Biochemist: How does a small protein hold on to a surface that mixes greasy side chains, charged ones and the polar backbone of a strand? That is the problem at this site on a nucleoside triphosphatase from Bacillales, and we start from a 66-residue minibinder.

Target: MYAFNDDFGLPVKLTFSPEEYRNHQAGHVLIFAFYQGKLLFTRHRKRGVELPGGKVEPGESSLAAAVREVYEETGAILEGIERIGQYTIDDSMRKDIYIAKVAHYTNQPSGSDVLATIVFPDIPRDVKGNQEFSRILQDDVYPLALERALRHPFAES

Starting binder: MEDIKNMTDAEKLQAVLKKFLQSIDSDTGEISEEGKKEVRELAKELGFSVEIIDDNGLVITPPDDR

Predicted structure:
């Protein structure tokens, strides 16, 4: 269990233990999607560079939401997906963290607020202080979850 | 899946993933042994094997794709 504040000063609690996250339904998802070892980012019109994610819809599991959000934002077709963690913000918003293995993607986002899919030759390990990246990546969730995701078989090229 | 020979690899992957997601209870995240069997059978018909990671995920692998 990790505890820290987000970029807005709100308390975050993060776990990678299945015993902790299996018993709590998340209303949002965040996805580390890998294509041939490269992490897919999205360029959000208002928030900047971030990872695929969004709200779980009524009647939808968080796993289904993760698949839907990645497809909607990047056009990615998955050959693997797995929940690896979960975090809360201000003890109210709860987000599941997924890793996905991408078979191929089209770089054709369907939403008006997602402008592009971006890959970096070297995956940024920590983006705190880099204003091109969304504020939602400006805390320790991203570097901590990335370290775990990079050890997962889906991150292999 | 009446017309498997006309499906692209992308369409086949989406069909397996869709079947898996439809087999999960959206409230508990659980999938029954019967549901797992149905997912495996569909995958096999489409030329894939699957690893079901209980209530957390799925891996879809083509059989000997080299």

Structural biologist: The target offers a helix bearing Leu63, Ala64 and Val67, and a strand running from Ile77 to Arg83. The binder meets them with its first helix, its loops and its strands. All structures and binding changes here are computed, not measured, with each outcome reflecting how a structure prediction model rates the interface.

Biochemist: What does L17I do, in the binder's first helix?

Structural biologist: It is predicted to weaken binding. Leu17 rests against the target's Val67, and isoleucine keeps that contact while adding Leu78. The extra contact doesn't explain the loss, though branching close to the backbone may suit this helical position poorly. Leucine stays.

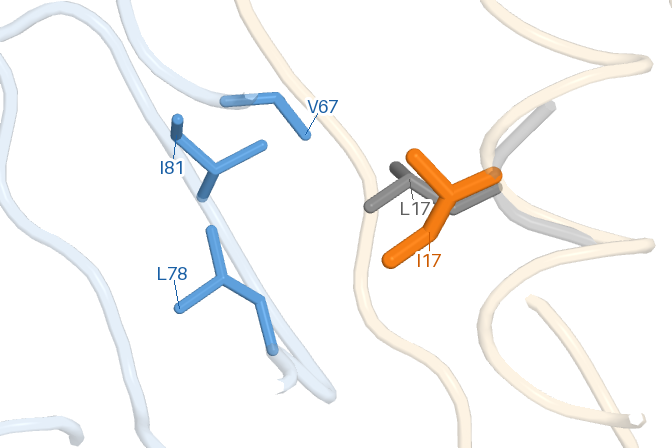
L17I near the target's Val67, Leu78 and Ile81, with the old side chain gray, the new one orange and target residues blue. Here and below, any dashes link polar atoms that lie close in one sampled model; the text goes by what most predictions agree on, which may be fewer bonds.

Biochemist: And L58P, in the binder's second strand?

Structural biologist: That is computed to be strongly unfavorable. Leu58 forms a backbone hydrogen bond with the target's Ile81, and the variant cannot be placed reliably. Proline lacks an amide hydrogen and restricts the backbone, so it probably disrupts the strand pairing. We keep leucine.

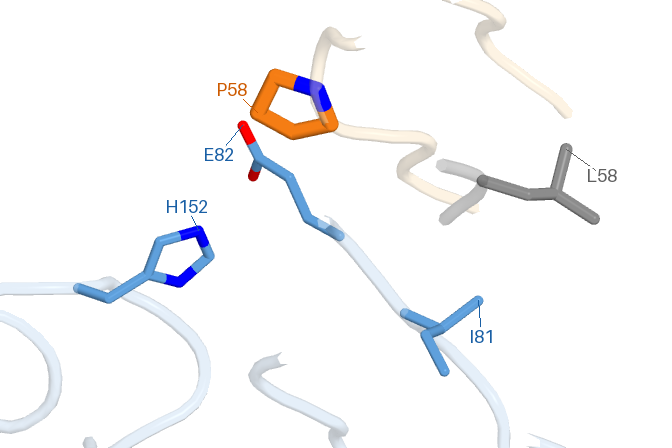
L58P laid onto the earlier design's pose, beside the target's Ile81, Glu82 and His152.

Biochemist: What about N56H, in the loop before that strand?

Structural biologist: It is predicted to weaken binding greatly, and is dropped. Asn56 lies against the target's Arg83 and makes two kinds of hydrogen bond to it, one purely between backbones. With histidine, the model finds no trustworthy arrangement. An aromatic ring may be hard to accommodate here.

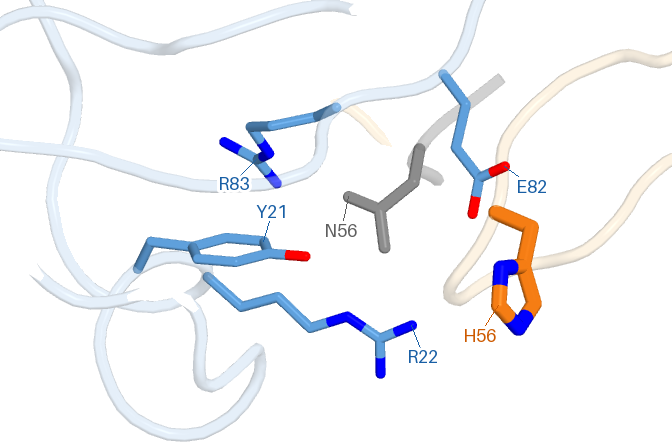
N56H overlaid on the earlier pose, with the target's Tyr21, Arg22, Glu82 and Arg83.

Biochemist: How does I60Y fare, back in the second strand?

Structural biologist: The prediction is sharply unfavorable. Ile60 pairs its backbone with the target's Glu79 and also leans against that residue. The tyrosine variant has no dependable pose, perhaps because this spot suits a compact, nonpolar side chain. The starting design remains the running best.

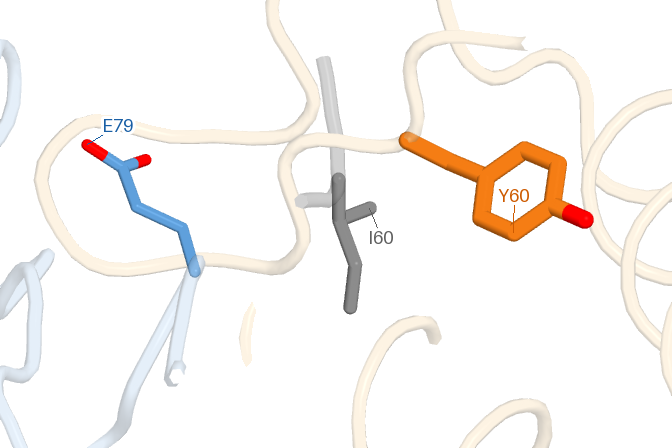
I60Y placed on the earlier pose, next to the target's Glu79.

Biochemist: And its neighbor, with V59R?

Structural biologist: This mutation is predicted to strengthen binding. Val59 touches the target's Phe154, and arginine preserves that contact, although it brings a positive charge near the target's Lys101. The contacts don't readily explain the gain, but a long side chain may cover the aromatic ring better. This becomes the running best.

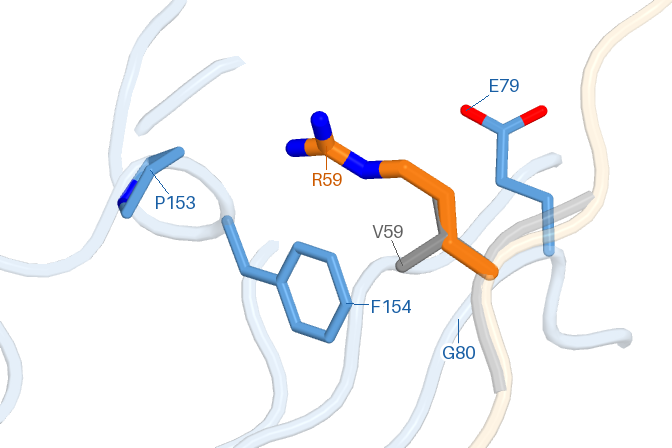
V59R with the target's Glu79, Gly80, Pro153 and Phe154.

Biochemist: What happens with D27N, in the loop after the first helix?

Structural biologist: Predicted binding is essentially unchanged. In the running best, Asp27 only grazes the target's Gln25, whereas asparagine makes a hydrogen bond to it involving backbone. Neither that bond nor the lost charge seems to count for much, so aspartate stays.

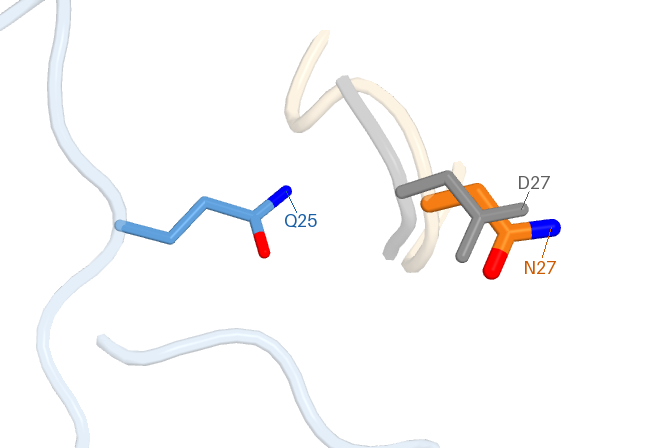
D27N beside the target's Gln25.

Biochemist: Suppose two loop positions change together, S26Y and N56Y?

Structural biologist: The pair is computed to be highly unfavorable, and is discarded. Ser26 sits against the target's Gly59, and Asn56 holds Arg83, but the variant's placement is too uncertain to read contacts from. A ring at 56 echoes the histidine result, though either tyrosine could be responsible.

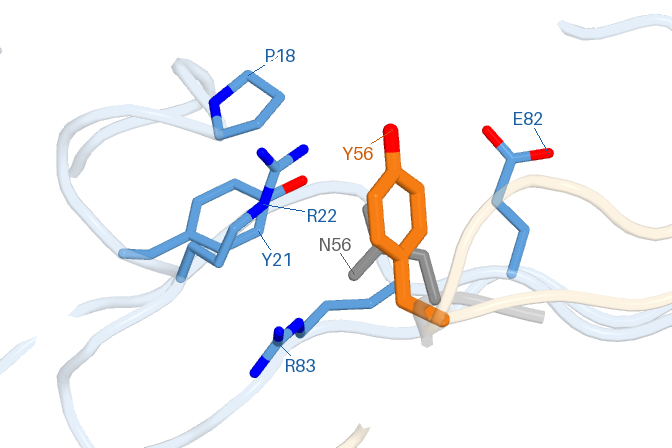
N56Y, one of the two mutations, with the target's Pro18, Tyr21, Arg22, Glu82 and Arg83.

Biochemist: What does L17M do in the first helix?

Structural biologist: The model predicts stronger binding. Methionine keeps leucine's contact with the target's Val67 and also reaches Ile81. Its flexible, unbranched chain plausibly fits between the target's helix and strand better than leucine or isoleucine does. Met17 joins Arg59 in the running best.

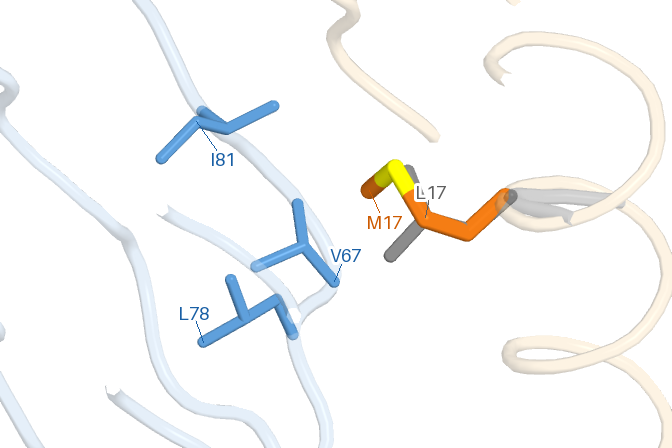
L17M among the target's Val67, Leu78 and Ile81.

Biochemist: And L13E with L21W, along the same helix?

Structural biologist: Together they are predicted to weaken binding severely. Leu13 lies against the target's Ile77 and Glu79, while Leu21 nestles against Leu63, Ala64 and Val67. No convincing complex emerges for the variant. Glutamate could repel Glu79, and tryptophan could crowd the target's helix, but the effects can't be separated. Both leucines stay.

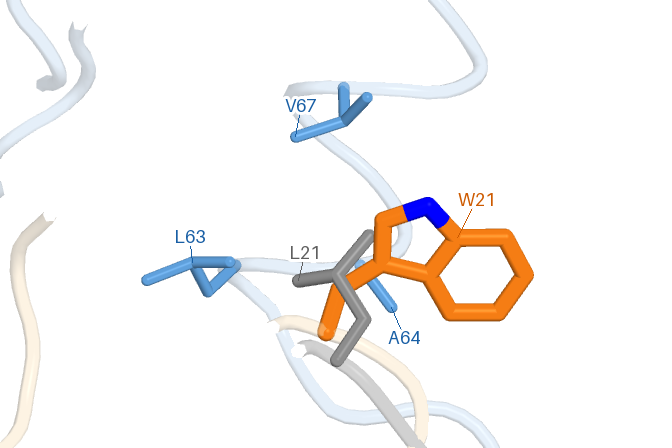
L21W, one mutation of the pair, facing the target's Leu63, Ala64 and Val67.

Biochemist: What about M17Q with D54N?

Structural biologist: That combination is computed to be very unfavorable, and is set aside. Met17 bridges the target's Val67 and Ile81, while Asp54, in a binder loop, just brushes Arg22. The variant has no reliable pose. Burying a polar amide among greasy residues is a likely cost, although D54N may contribute.

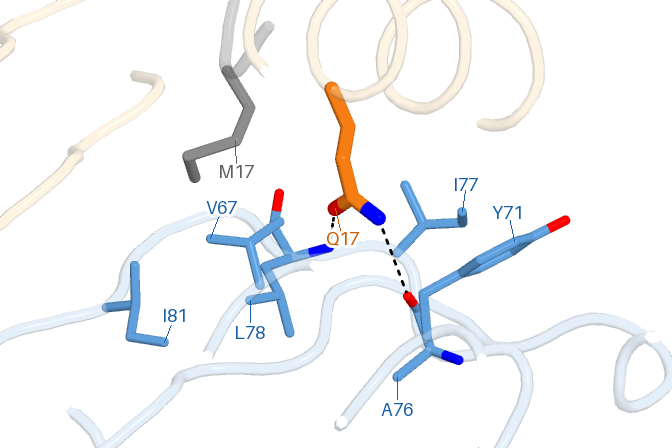
M17Q, from the double variant, with the target's Val67, Tyr71, Ala76, Ile77, Leu78 and Ile81.

Biochemist: How about D27P with R66M, at the binder's C terminus?

Structural biologist: The computed effect is neutral. Residue 27 has a backbone hydrogen bond to the target's Gln25 as either aspartate or proline, and residue 66 has no consistent target contact in either form. Neither side chain appears important, and the running best stands.

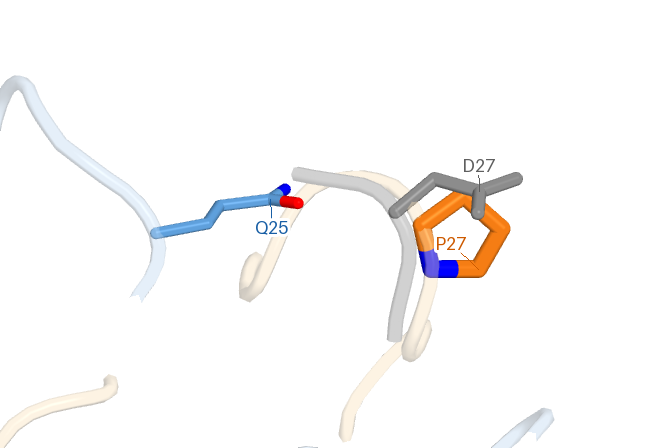
D27P, one of the paired mutations, near the target's Gln25.

Biochemist: What does N56Q do?

Structural biologist: It leaves predicted binding about where it was. Glutamine retains both kinds of hydrogen bond with the target's Arg83, while losing asparagine's snug contact with it. A flexible amide seems acceptable where histidine's ring is not, but the mutation isn't adopted.

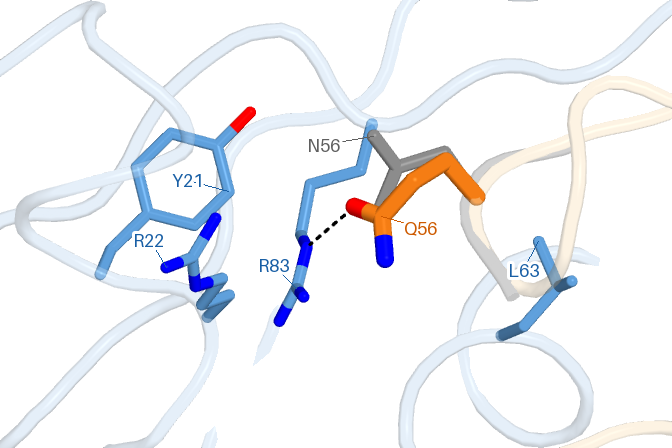
N56Q with the target's Tyr21, Arg22, Leu63 and Arg83.

Biochemist: And L13I, in the first helix?

Structural biologist: No real change in binding is predicted. Isoleucine keeps the target's Glu79 but lets go of Ile77, as does the binder's Ala10. Meanwhile, the binder's Met17 gains Leu78, and its Ser26 settles against Gly59 and Glu60. These shifts may offset one another. Leu13 is retained.

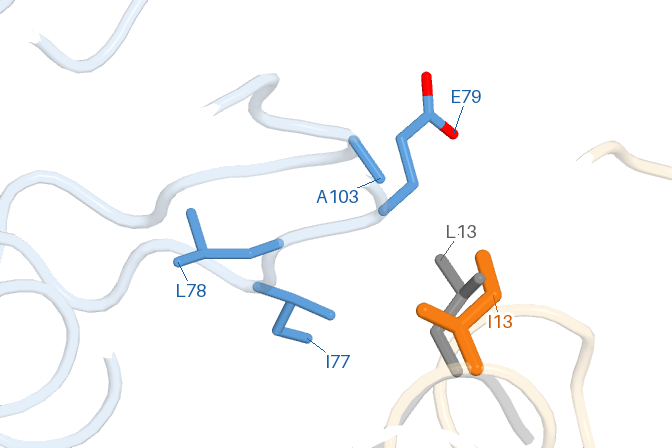
L13I alongside the target's Ile77, Leu78, Glu79 and Ala103.

Biochemist: What about L13F at that position?

Structural biologist: Phenylalanine is computed to be unfavorable. It keeps the target's Glu79 and trades Ile77 for Ala103. Isoleucine also gives up Ile77 without a net penalty, so the ring's size or shape is the likelier cause. Leucine stays again.

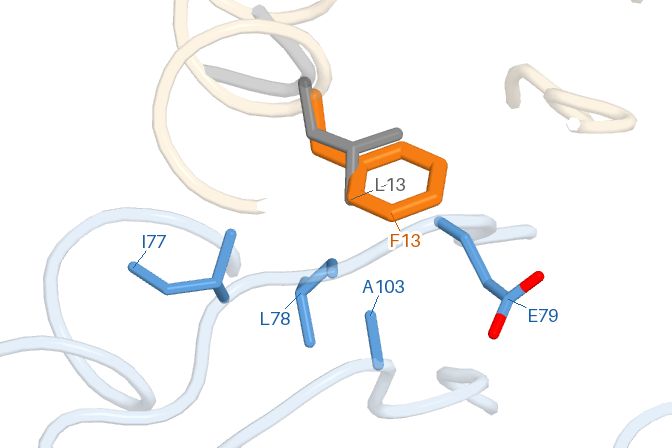
L13F alongside the target's Ile77, Leu78, Glu79 and Ala103.

Biochemist: How do I24L, in a loop, and I60Q fare together?

Structural biologist: They are predicted to weaken binding, and are not kept. Residue 24 touches the target's Leu63 either way. Gln60 preserves isoleucine's contacts with Glu79 and adds a hydrogen bond to the backbone of Leu78, while the binder's Arg59 is no longer near Lys101. Those changes look helpful, so the contacts don't explain the result. Losing a nonpolar side chain at 60 may cost something, but I24L could too.

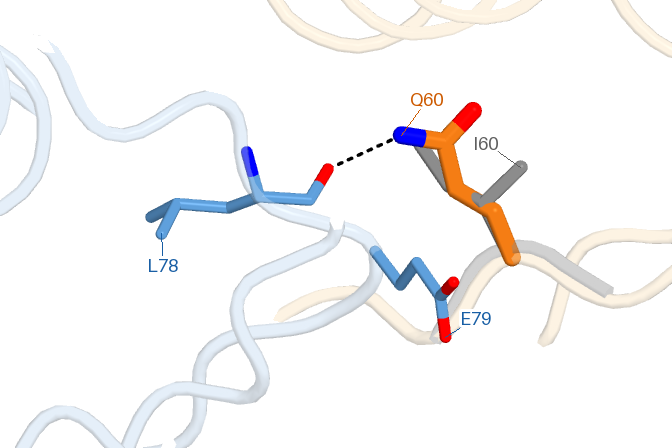
I60Q, one of the two mutations, beside the target's Leu78 and Glu79.

Biochemist: And S26A with N56P?

Structural biologist: This pair is computed to be favorable. Where Ser26 only skims the target, alanine rests against its Gly59 and Glu60. Pro56 gives up the hydrogen bonds to Arg83 and merely grazes Leu63. The binder's Asp55 takes over contact with Arg83 and hydrogen-bonds to Tyr21, leaving its salt bridge with Arg22. The binder's Arg59 loses its closeness to Lys101 and forms a salt bridge with Glu82, while its Ala10 loosens from Ile77. Proline may reshape the loop to allow this, but neither mutation can be credited alone. Both enter the running best.

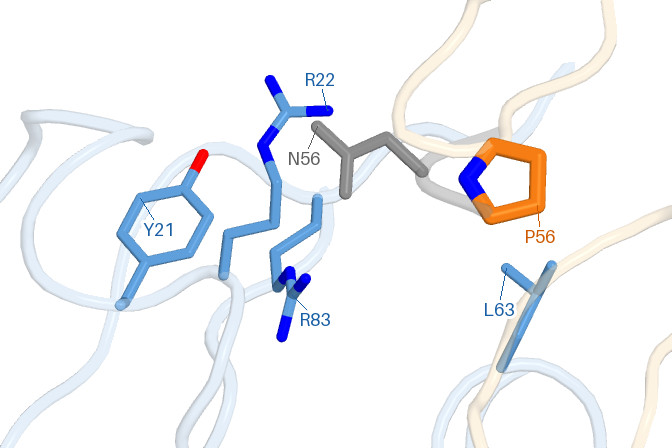
N56P, from the double variant, with the target's Tyr21, Arg22, Leu63 and Arg83.

Biochemist: What happens with F20V, in the first helix, and G57A, in the second strand?

Structural biologist: Binding is predicted to weaken drastically. Phe20 covers the target's Leu63, and Gly57 lightly touches Ile81 and Glu82. The model cannot settle on a pose for the variant. Valine may leave a gap, or alanine may strain a backbone shape that needs glycine. Neither is carried forward.

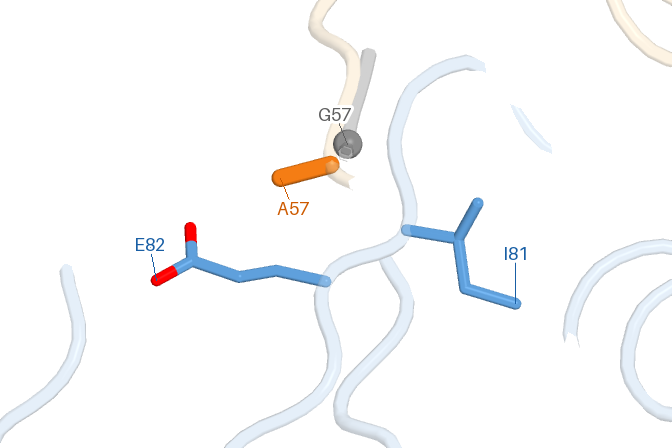
G57A, one mutation of the pair, near the target's Ile81 and Glu82.

Biochemist: And A10L, early in the first helix?

Structural biologist: It makes little difference to predicted binding. Alanine hardly reaches the target's Ile77 and His104, and leucine makes firm contact with both. However, the binder's Ile24 loses Leu63, so a gain at one end may be offset at the other. Alanine stays.

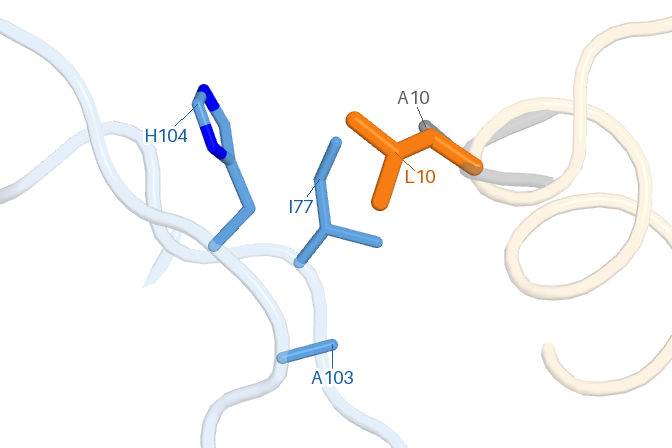
A10L with the target's Ile77, Ala103 and His104.

Biochemist: Which design comes out best overall?

Structural biologist: The one carrying L17M, S26A, N56P and V59R. It is predicted to bind far more strongly than the starting design, with a confidently modelled interface.

Final binder: MEDIKNMTDAEKLQAVMKKFLQSIDADTGEISEEGKKEVRELAKELGFSVEIIDDPGLRITPPDDR

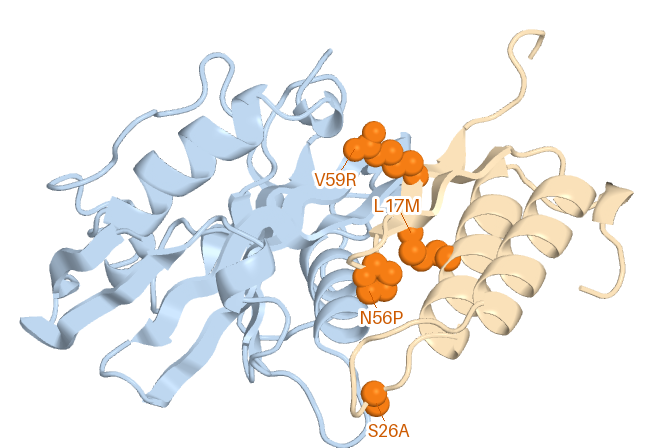
The whole final complex, with the target pale blue, the binder pale orange and the side chains that differ from the start as orange spheres.

Biochemist: So what does this target want from a binder?

Structural biologist: The predictions favor a nonpolar helix face beside a paired strand. The binder's Phe20, Leu21 and Ile24 cover the target's helix around Leu63, and flexible methionine at 17 spans Val67 and Ile81. Position 13 suits leucine or isoleucine, with Gln14 nearby touching Ile77. In the strand, Leu58 and Ile60 hydrogen-bond through their backbones to the target's Ile81 and Glu79, and arginine at 59 reaches both Phe154 and Glu82. In the loops, alanine at 26 and proline at 56 are favored as a pair, with Asp55 engaging the target's Tyr21 and Arg83. Positions 10 and 27 seem tolerant.

The predictions argue against proline at 58, isoleucine at 17, and the aromatic side chains tried at 13, 56 and 60. Polar residues at 13, 17 or 60, bulk at 21 or 26, shrinking Phe20 and replacing Gly57 are also suspect, though that evidence comes only from paired mutations.